The target was a chromo domain-containing protein from Gamasina: MVSAEEKKDELRSDGEKKEKKARGFERGLEAEKILGATDAAGELMFLMKWKDSSDADVVPAKVANVKCPQVVIKYYEERLVWDSSTCGKDKK

The starting binder was an antibody Fv: VH: EVQLVESGGGLVQPGGSLRLSCAASGFRFRMFPMNWVRQAPGKGLEWVSYISPTGASAYYADSVKGRFTISRDNAKNSLYLQMNSLRAEDTAVYYCAREYIYLRGDLVEWVIAYWGQGTLVTVSS VL: DIVMTQSPLSLPVTPGEPASISCRSSQSVLFSEDGSLLDWYLQKPGQSPQLLIYLASNRASGVPDRFSGSGSGTDFTLKISRVEAEDVGVYYCMQDYDDPTFGQGTRLEIK

Structure prediction before any mutation:
Amino acid sequence: MVSAEEKKDELRSDGEKKEKKARGFERGLEAEKILGATDAAGELMFLMKWKDSSDADVVPAKVANVKCPQVVIKYYEERLVWDSSTCGKDKK
Amino acid sequence: EVQLVESGGGLVQPGGSLRLSCAASGFRFRMFPMNWVRQAPGKGLEWVSYISPTGASAYYADSVKGRFTISRDNAKNSLYLQMNSLRAEDTAVYYCAREYIYLRGDLVEWVIAYWGQGTLVTVSS
Amino acid sequence: DIVMTQSPLSLPVTPGEPASISCRSSQSVLFSEDGSLLDWYLQKPGQSPQLLIYLASNRASGVPDRFSGSGSGTDFTLKISRVEAEDVGVYYCMQDYDDPTFGQGTRLEIK
Repeated sequence: MVSAEEKKDELRSDGEKKEKKARGFERGLEAEKILGATDAAGELMFLMKWKDSSDADVVPAKVANVKCPQVVIKYYEERLVWDSSTCGKDKK
Repeated sequence: EVQLVESGGGLVQPGGSLRLSCAASGFRFRMFPMNWVRQAPGKGLEWVSYISPTGASAYYADSVKGRFTISRDNAKNSLYLQMNSLRAEDTAVYYCAREYIYLRGDLVEWVIAYWGQGTLVTVSS
Repeated sequence: DIVMTQSPLSLPVTPGEPASISCRSSQSVLFSEDGSLLDWYLQKPGQSPQLLIYLASNRASGVPDRFSGSGSGTDFTLKISRVEAEDVGVYYCMQDYDDPTFGQGTRLEIK
């Protein structure tokens, strides 16, 4: 059984260097588009899709607003709800 | 309220297979990366695996690489751990855990922050 | 893997008195900017772990002011200024510089 107490005390077995796992803007990738949003913890967060990556991860909206404002603006533009004659209409 | 409920633990013989599930509720599951962390009886904590919000990226501790597979079904708000070629060393309580982002000024920190109650896997002859 | 070594492994404390737990990593967990990728968890009896401290020194939401973290690079300390009965449990440090690894745990108990 492998545990925190065991010889996983552990030298890396073959000299392989492991890099810090980068996420969000630390990845150094260009933001492509926002796939979704949540504020479940009282802070607005975006699931950000990155150019040249198949993956997405969560970034705080306050960081995205500064680092990729046009992506954020486009996300909100696509979800505008027009005031008149739109009752029951799909929102984007 | 965030809830993570693990299931699927049990007694299995060495070399066997078992599939763990974690039912998530109280948050937008598809937005968050997820982890498995285990704790052998009377021992400390050991990280097992990570999966990104979309499921496109997954990482494993060296001790389980090639034997365990993490997956998620965002439509069912469920996280899974397929465990093959089980060994006595895999005996543990397995926790489902969610990462979260904490801010300190402009610095972000990705942290394993929310944990389920765990499910016991026993690998014994 | 980065090895995390805690001391002491058992820590009996009189209520109201301070406690200190040490954590040492086998290599630096300082990332390219300021801050060390070192978190502290408490596992109370019969419960799942809960986050106490992130980035070596920041208290997680809802964690009392009596808990504080310090240190950088390879040497880290968790302090409890006045231990209360509810603080009983096992304390773990964890590095997240590479694949996460935990210390062995420090069992804090009231004597």

The site centred on target strands bearing Leu35 to Thr38 and the nonpolar Met45, Leu47, Val58 and Pro60. Around them lay loops carrying Ala40, Ala41 and Asp55, and a largely basic stretch from Lys17 to Arg23.

Binder residues are marked HC (heavy chain) or LC (light chain), and unmarked residues are the target's; numbering is sequential along each chain. All structures, and the effects of every swap, were computed rather than measured.

## Round 1: Aromatics in CDR-H2

The starting design, as the first lead, received HC P53F and T54Y. HC Pro53 had rested on Leu47, and HC Thr54 had hydrogen-bonded to Asp55. Owing to these swaps, the modelled complex weakened, and they were dropped.

Both rings reached Leu47 and other nearby residues, but the binder shifted and that hydrogen bond disappeared. Two adjacent aromatics were perhaps too bulky.

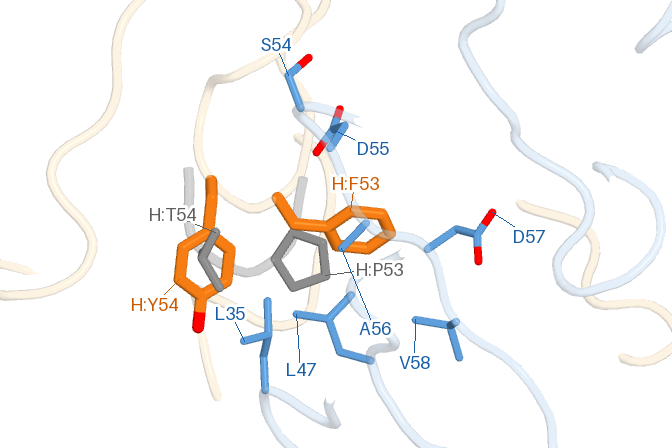
HC P53F and T54Y near Leu35, Leu47 and Asp55, with old side chains gray, new ones orange and target residues blue. Only one of the repeated predictions is pictured each time, with dashes for its possible hydrogen bonds; the discussion ignores those that don't recur across predictions.

## Round 2: CDR-H2 and CDR-H3

HC S57D replaced a hydrogen-bond partner of Asp55, while HC I101A shortened a side chain lying across Met45, Val58 and Pro60. If adopted, the pair was predicted only to match the current lead, which stayed.

HC Asp57 faced the like charge of Asp55, and HC Ala101 kept only Met45. New packing, by HC Phe32 on Ala40 and HC Val108 on Val58, may have compensated.

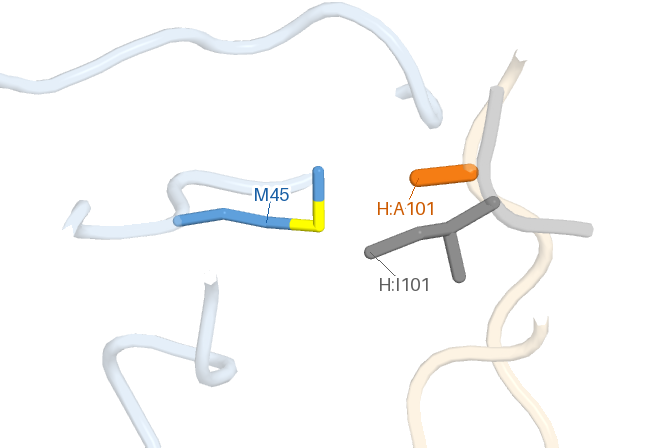
HC I101A beside Met45, with the old binder overlaid on the new pose.

## Round 3: CDR-H2 and CDR-L1

HC Y59K removed a ring that leaned on Lys21, and LC L37F replaced a leucine without a steady partner. With these swaps, predicted binding came out about equal, and neither was kept.

HC Lys59 found no lasting contact, and HC Ser57 released Asp55. LC Phe37 met Arg23 and LC Asp96 met Lys21, apparently an even trade.

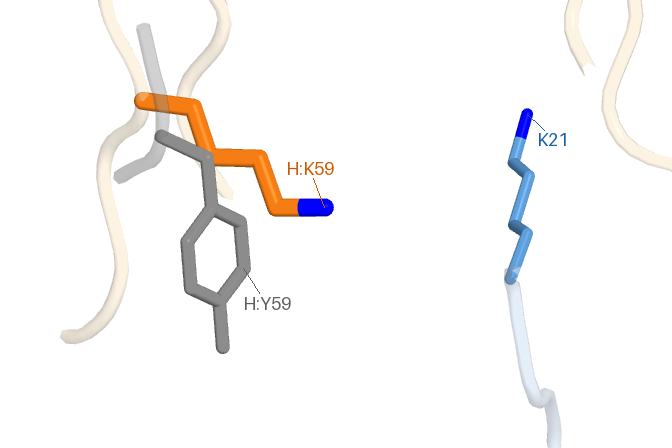
HC Y59K beside Lys21.

## Round 4: CDR-H1 and CDR-L1

HC M31Q altered a methionine lying against Gly36, Ala37, Thr38 and Leu47; LC F31W enlarged an unengaged ring. Once these were introduced, the antibody became a weaker binder in prediction, and the lead stood.

No reliable bound arrangement emerged, so contacts could not explain the loss. A polar amide may have suited the strand surface less than methionine did.

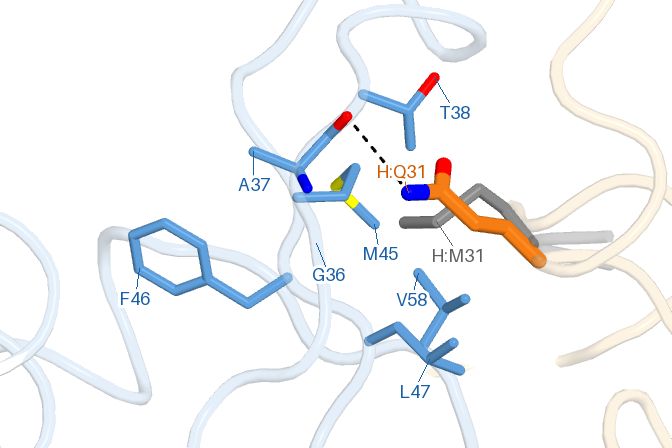
HC M31Q near Gly36, Ala37, Thr38 and Leu47.

## Round 5: CDR-H2 and CDR-L3

HC A56H enlarged a residue against Ser54 and Asp55, and LC D99K reversed a charge that grazed Lys18. The swaps left the modelled complex about as stable as before and were set aside.

HC His56 hydrogen-bonded to the Ser54 backbone but no longer packed against Asp55, while LC Lys99 only brushed Asp14. Gain and loss seemed to cancel.

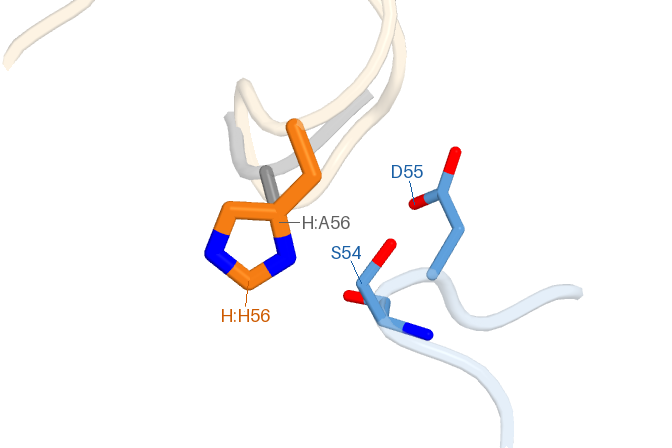
HC A56H beside Ser54 and Asp55.

## Round 6: Two heavy-chain loops

HC Y59T took the ring off Lys21, and HC I101L reshaped the side chain covering Met45, Val58 and Pro60. Had these gone ahead, the current lead was expected to be merely matched, so it remained.

HC Thr59 lost contact and HC Leu101 held only Met45. New hydrogen bonds, from HC Tyr100 to the Ala40 backbone and LC Gln27 to the Lys18 backbone, possibly made up the difference.

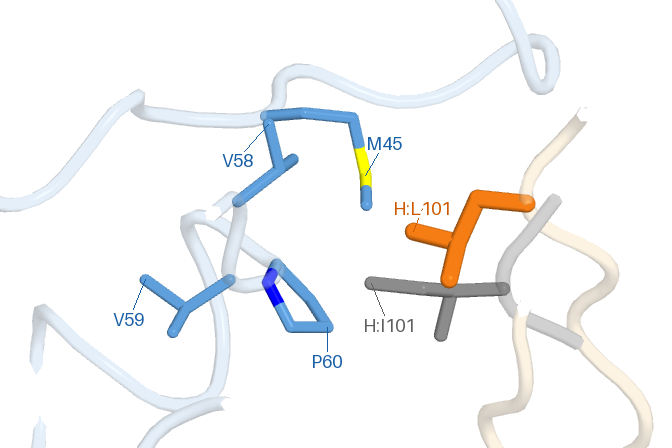
HC I101L near Met45, Val58 and Pro60.

## Round 7: Across the heavy-chain loops

HC F32W, Y59I and I101K changed residues that had respectively grazed Thr38, leaned on Lys21, and covered Met45, Val58 and Pro60. With all three, predicted binding came out far weaker, and they were discarded.

The binder could not be placed with confidence. Burying lysine on a nonpolar patch was a plausible cost, though the other swaps may have contributed.

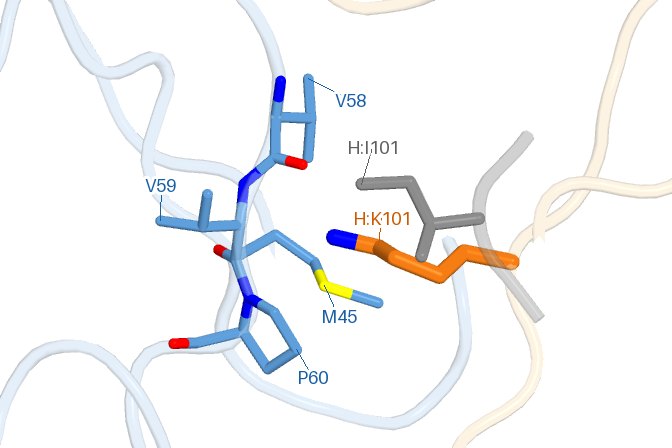
HC I101K near Met45, Val58 and Pro60.

## Round 8: CDR-L1 and CDR-L3

LC L37Y replaced the unengaged leucine, and LC D99N neutralised the aspartate that skimmed Lys18. Once they were introduced, the antibody became a tighter predicted binder and the current lead.

Neither new residue held the target steadily. The binder shifted, however, so that HC Tyr100 hydrogen-bonded to the Ala40 backbone and LC Asp96 formed a salt bridge with Lys20. The benefit was probably indirect.

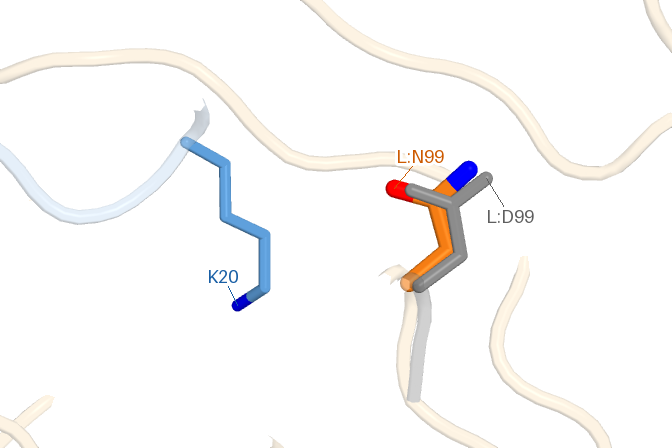
LC D99N near Lys20, with the old binder overlaid on the new pose.

## Round 9: Heavy-chain polar groups

The swaps were HC R28T, Y50F and D106L, one in each CDR. HC Arg28 had bonded to the Ala37 backbone, HC Tyr50 had touched Lys20, and HC Asp106 had paired with Lys62 while touching Val63. Owing to the swaps, the modelled complex weakened, and the lead was unchanged.

HC Thr28 bonded to Thr38, and HC Phe50 added Arg23. HC Leu106 kept Val63 but could not form the salt bridge, a likely cost, and HC Arg30 lost its bond to the Leu35 backbone.

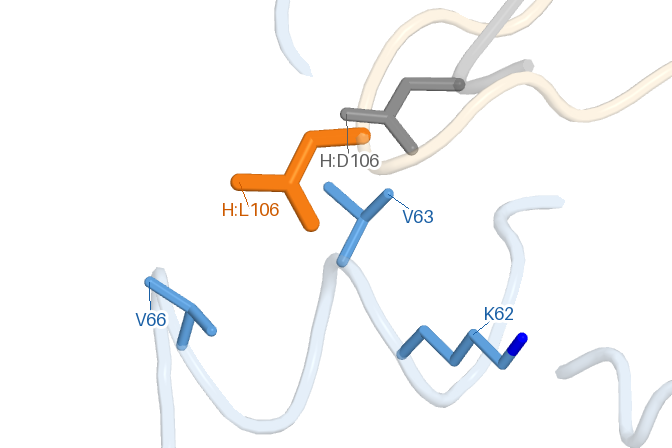
HC D106L near Lys62 and Val63.

## Round 10: Within CDR-H3

HC Y100Q, I101L and R104V came together. The tyrosine had bonded to the Ala40 backbone, the isoleucine had touched Ala41 and Met45, and the arginine had no steady partner. Against this variant, the current lead was predicted to remain the better binder, and it was retained.

HC Gln100 lost the bond, HC Leu101 traded Ala41 for Val58, and HC Val104 stayed free. Since that leucine had been tolerated in round 6, suspicion fell more on the lost tyrosine.

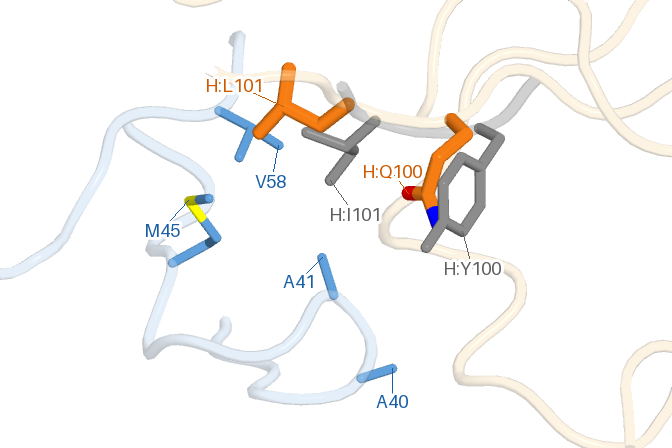
HC Y100Q and I101L near Ala40, Ala41, Met45 and Val58.

## Round 11: Charges in both CDR3 loops

HC I101R put a charge where isoleucine met Ala41 and Met45, and LC D96N neutralised a salt-bridge partner of Lys20 and Lys21. With this pair, computed binding came out weaker, and both were dropped.

HC Arg101 kept Met45 and bonded to the Ala40 backbone, which HC Tyr100 released. LC Asn96 made only a hydrogen bond from its backbone to Lys21. Added positive charge probably suited this nonpolar and basic site poorly.

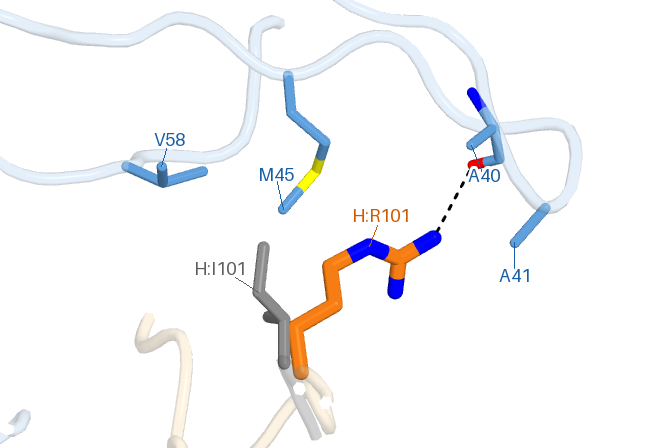
HC I101R near Ala40, Ala41 and Met45.

## Round 12: CDR-H1 and CDR-L3

HC M31A truncated the methionine spanning Gly36 to Thr38 and Leu47; LC D98N changed a residue in slight contact with Lys18 and Lys20. Once these were made, the antibody became a far weaker predicted binder, and the lead stood.

HC Ala31 merely brushed Leu47 and Val58, HC Pro53 came off Leu47, and LC Asn98 grazed Lys18. Together with round 4, this suggested that the methionine was an anchor, although neither round changed it alone.

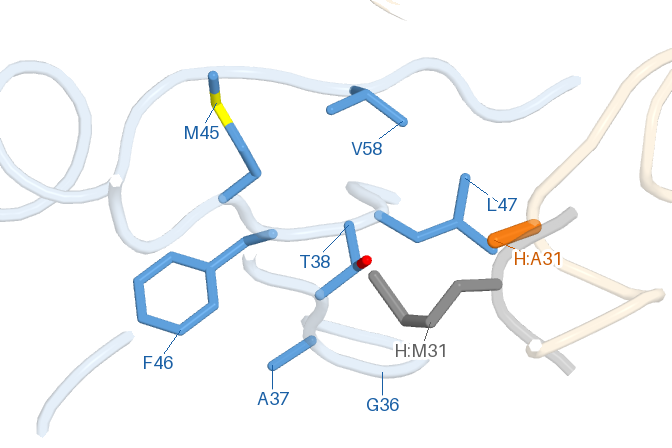
HC M31A near Gly36, Ala37, Thr38 and Leu47.

## Round 13: Two hydroxyl-bearing residues

HC T54V altered a residue lightly touching Leu35 and Ser54 to Ala56, while LC Y37L reverted a tyrosine with no steady contact. Owing to the pair, the modelled complex weakened, so neither was carried forward.

HC Val54 made similar glancing contacts, adding Leu47, and LC Leu37 remained unengaged. The contacts did not explain the decline.

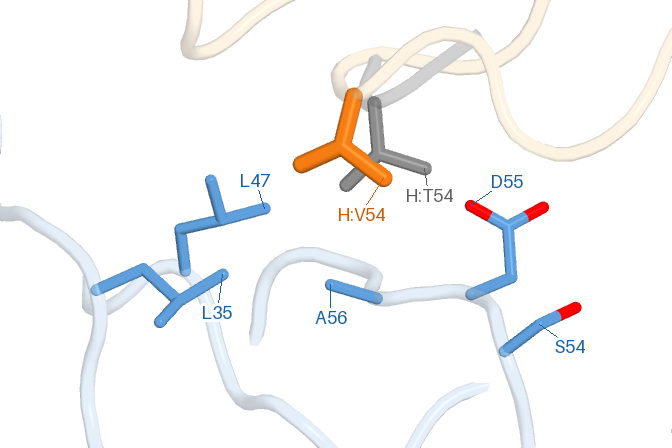
HC T54V near Leu35, Leu47 and Asp55, with the old binder overlaid on the new pose.

## Round 14: Aromatic size

HC F32G removed a CDR-H1 ring that skimmed Ala40, and LC Y97W enlarged a CDR-L3 ring that skimmed Lys18. If adopted, these were expected to match the current lead, which stayed in place.

HC Gly32 made no contact, whereas LC Trp97 lay against Arg12 and Lys17. HC Glu109 and LC Tyr37 also engaged Arg23. Why these additions brought no clear gain was not evident.

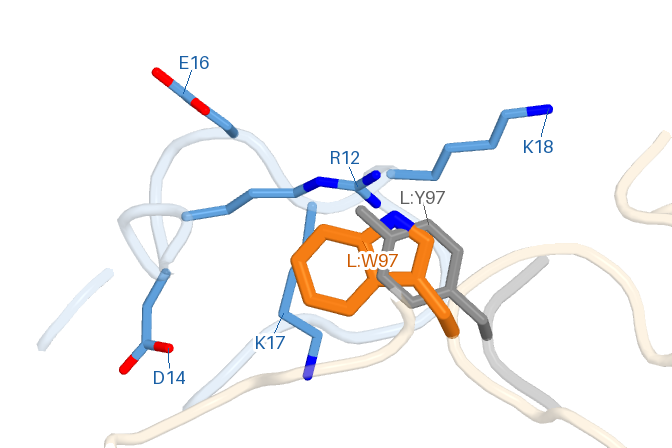
LC Y97W near Arg12, Lys17 and Lys18.

## Round 15: Neighbours in CDR-L3

LC D96S removed the carboxylate bridging Lys20 and Lys21, and LC Y97N replaced the ring grazing Lys18. With both, predicted binding came out about equal, and the lead was kept.

LC Ser96 scarcely reached Lys20, but LC Asn97 bonded to it backbone to backbone, and HC Tyr50 and HC Tyr59 settled on Lys18. These contacts may have replaced the salt bridges.

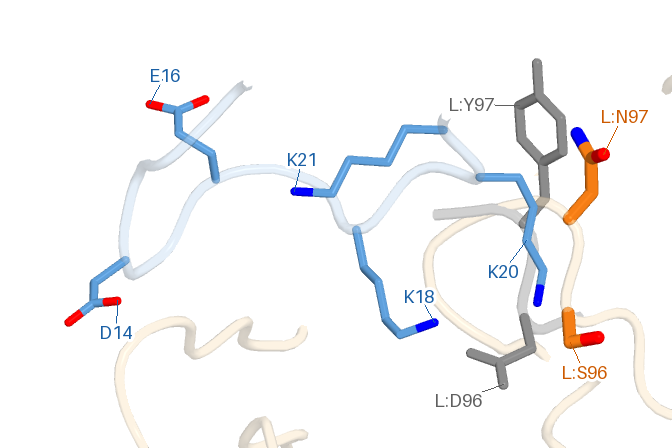
LC D96S and Y97N near Lys18, Lys20 and Lys21.

## Round 16: Longer polar side chains

HC P53Q replaced the CDR-H2 proline on Leu47, and LC D98E lengthened a CDR-L3 acid that just reached Lys18 and Lys20. Once they were introduced, the antibody became a tighter binder in prediction and took the lead.

HC Gln53 kept Leu47, and LC Glu98 formed a salt bridge with Lys17. Glutamate's longer reach plausibly helped, as may new contacts from HC Ala58 and HC Tyr59 to Ser13.

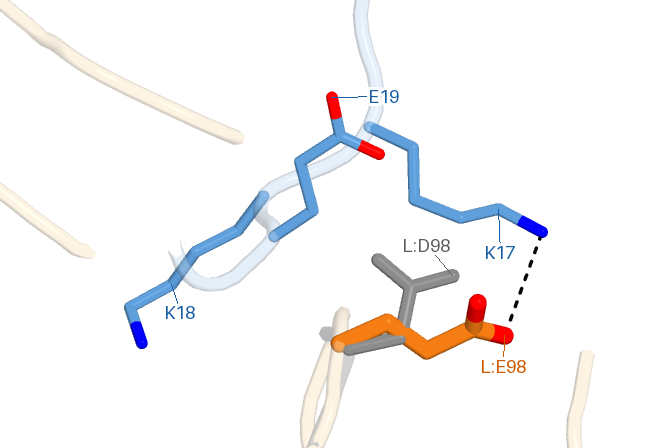
LC D98E near Lys17, Lys18 and Glu19, with the old binder overlaid on the new pose.

## Round 17: Aliphatic side chains

HC R30I in CDR-H1 accompanied LC G35I in CDR-L1 and LC Y97L in CDR-L3. The arginine had touched Leu35 and bonded to its backbone, the glycine had no partner, and the tyrosine had brushed Glu19 and Lys20. Owing to these swaps, the modelled complex strengthened, and all three were kept.

HC Ile30 packed against Leu47, while LC Ile35 stayed free. LC Leu97 lay along Lys20 and bonded to it backbone to backbone, and LC Phe31 met Lys21. Added nonpolar contact, including with the lysines' hydrocarbon stems, was a likely reason.

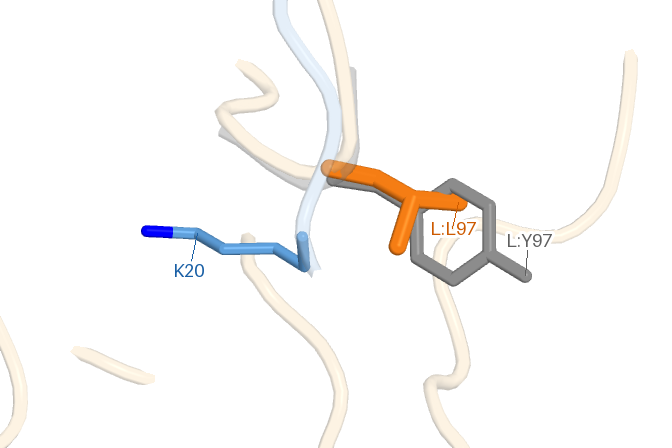
LC Y97L beside Lys20.

## Round 18: CDR-H2 and CDR-L2

HC T54V returned, now with LC A56G. The threonine had lightly touched Leu35, Ser54 and Ala56; LC Ala56 had no steady contact. If adopted, the pair was predicted to match the current lead, which was retained.

HC Val54 rested on the target's Ala56. Its tolerance here hinted that losing LC Tyr37 had caused the decline in round 13, although the backgrounds differed.

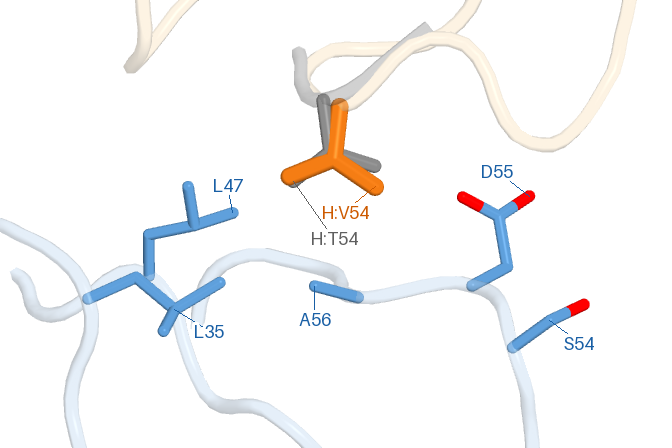
HC T54V near the target's Leu35, Ser54 and Ala56.

## The resulting design

The best design came from round 17 and was predicted to bind far better than the start. It carried HC R30I and P53Q with LC G35I, L37Y, Y97L, D98E and D99N.

Its sequence was: VH: EVQLVESGGGLVQPGGSLRLSCAASGFRFIMFPMNWVRQAPGKGLEWVSYISQTGASAYYADSVKGRFTISRDNAKNSLYLQMNSLRAEDTAVYYCAREYIYLRGDLVEWVIAYWGQGTLVTVSS VL: DIVMTQSPLSLPVTPGEPASISCRSSQSVLFSEDISYLDWYLQKPGQSPQLLIYLASNRASGVPDRFSGSGSGTDFTLKISRVEAEDVGVYYCMQDLENPTFGQGTRLEIK

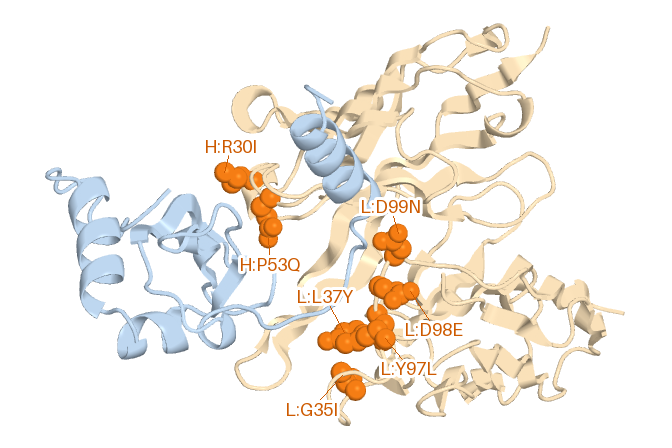
The whole final complex, with the target pale blue, the binder pale orange and side chains differing from the start as orange spheres.

## What the target wanted

On the strands, the predictions favored nonpolar packing: a long, flexible HC Met31 across Gly36 to Thr38 and Leu47, HC Ile30 beside it, and an aliphatic side chain at HC 101 on Met45. HC Val108 and HC Trp110, never varied, covered Val58. Around this core they favored HC Tyr100 bonded to the Ala40 backbone, HC Arg28 to the Ala37 backbone, and HC Asp106 paired with Lys62.

Along the basic stretch, they favored acids combined with packing and backbone hydrogen bonds. In the final model, LC Glu98 paired with Lys17, LC Asp96 with Lys18 and Lys20, and HC Glu109 with Arg23. LC Leu97 and LC Asn99 bonded to the target's backbone, and LC Tyr37 engaged Lys20 and Arg23.

The predictions disfavored designs with a short or polar residue at HC 31, a positive charge at HC 101, paired aromatics at HC 53 and 54, or the loss of HC Tyr100, HC Asp106 or LC Tyr37. Because every round combined swaps, each single-position preference remained an inference.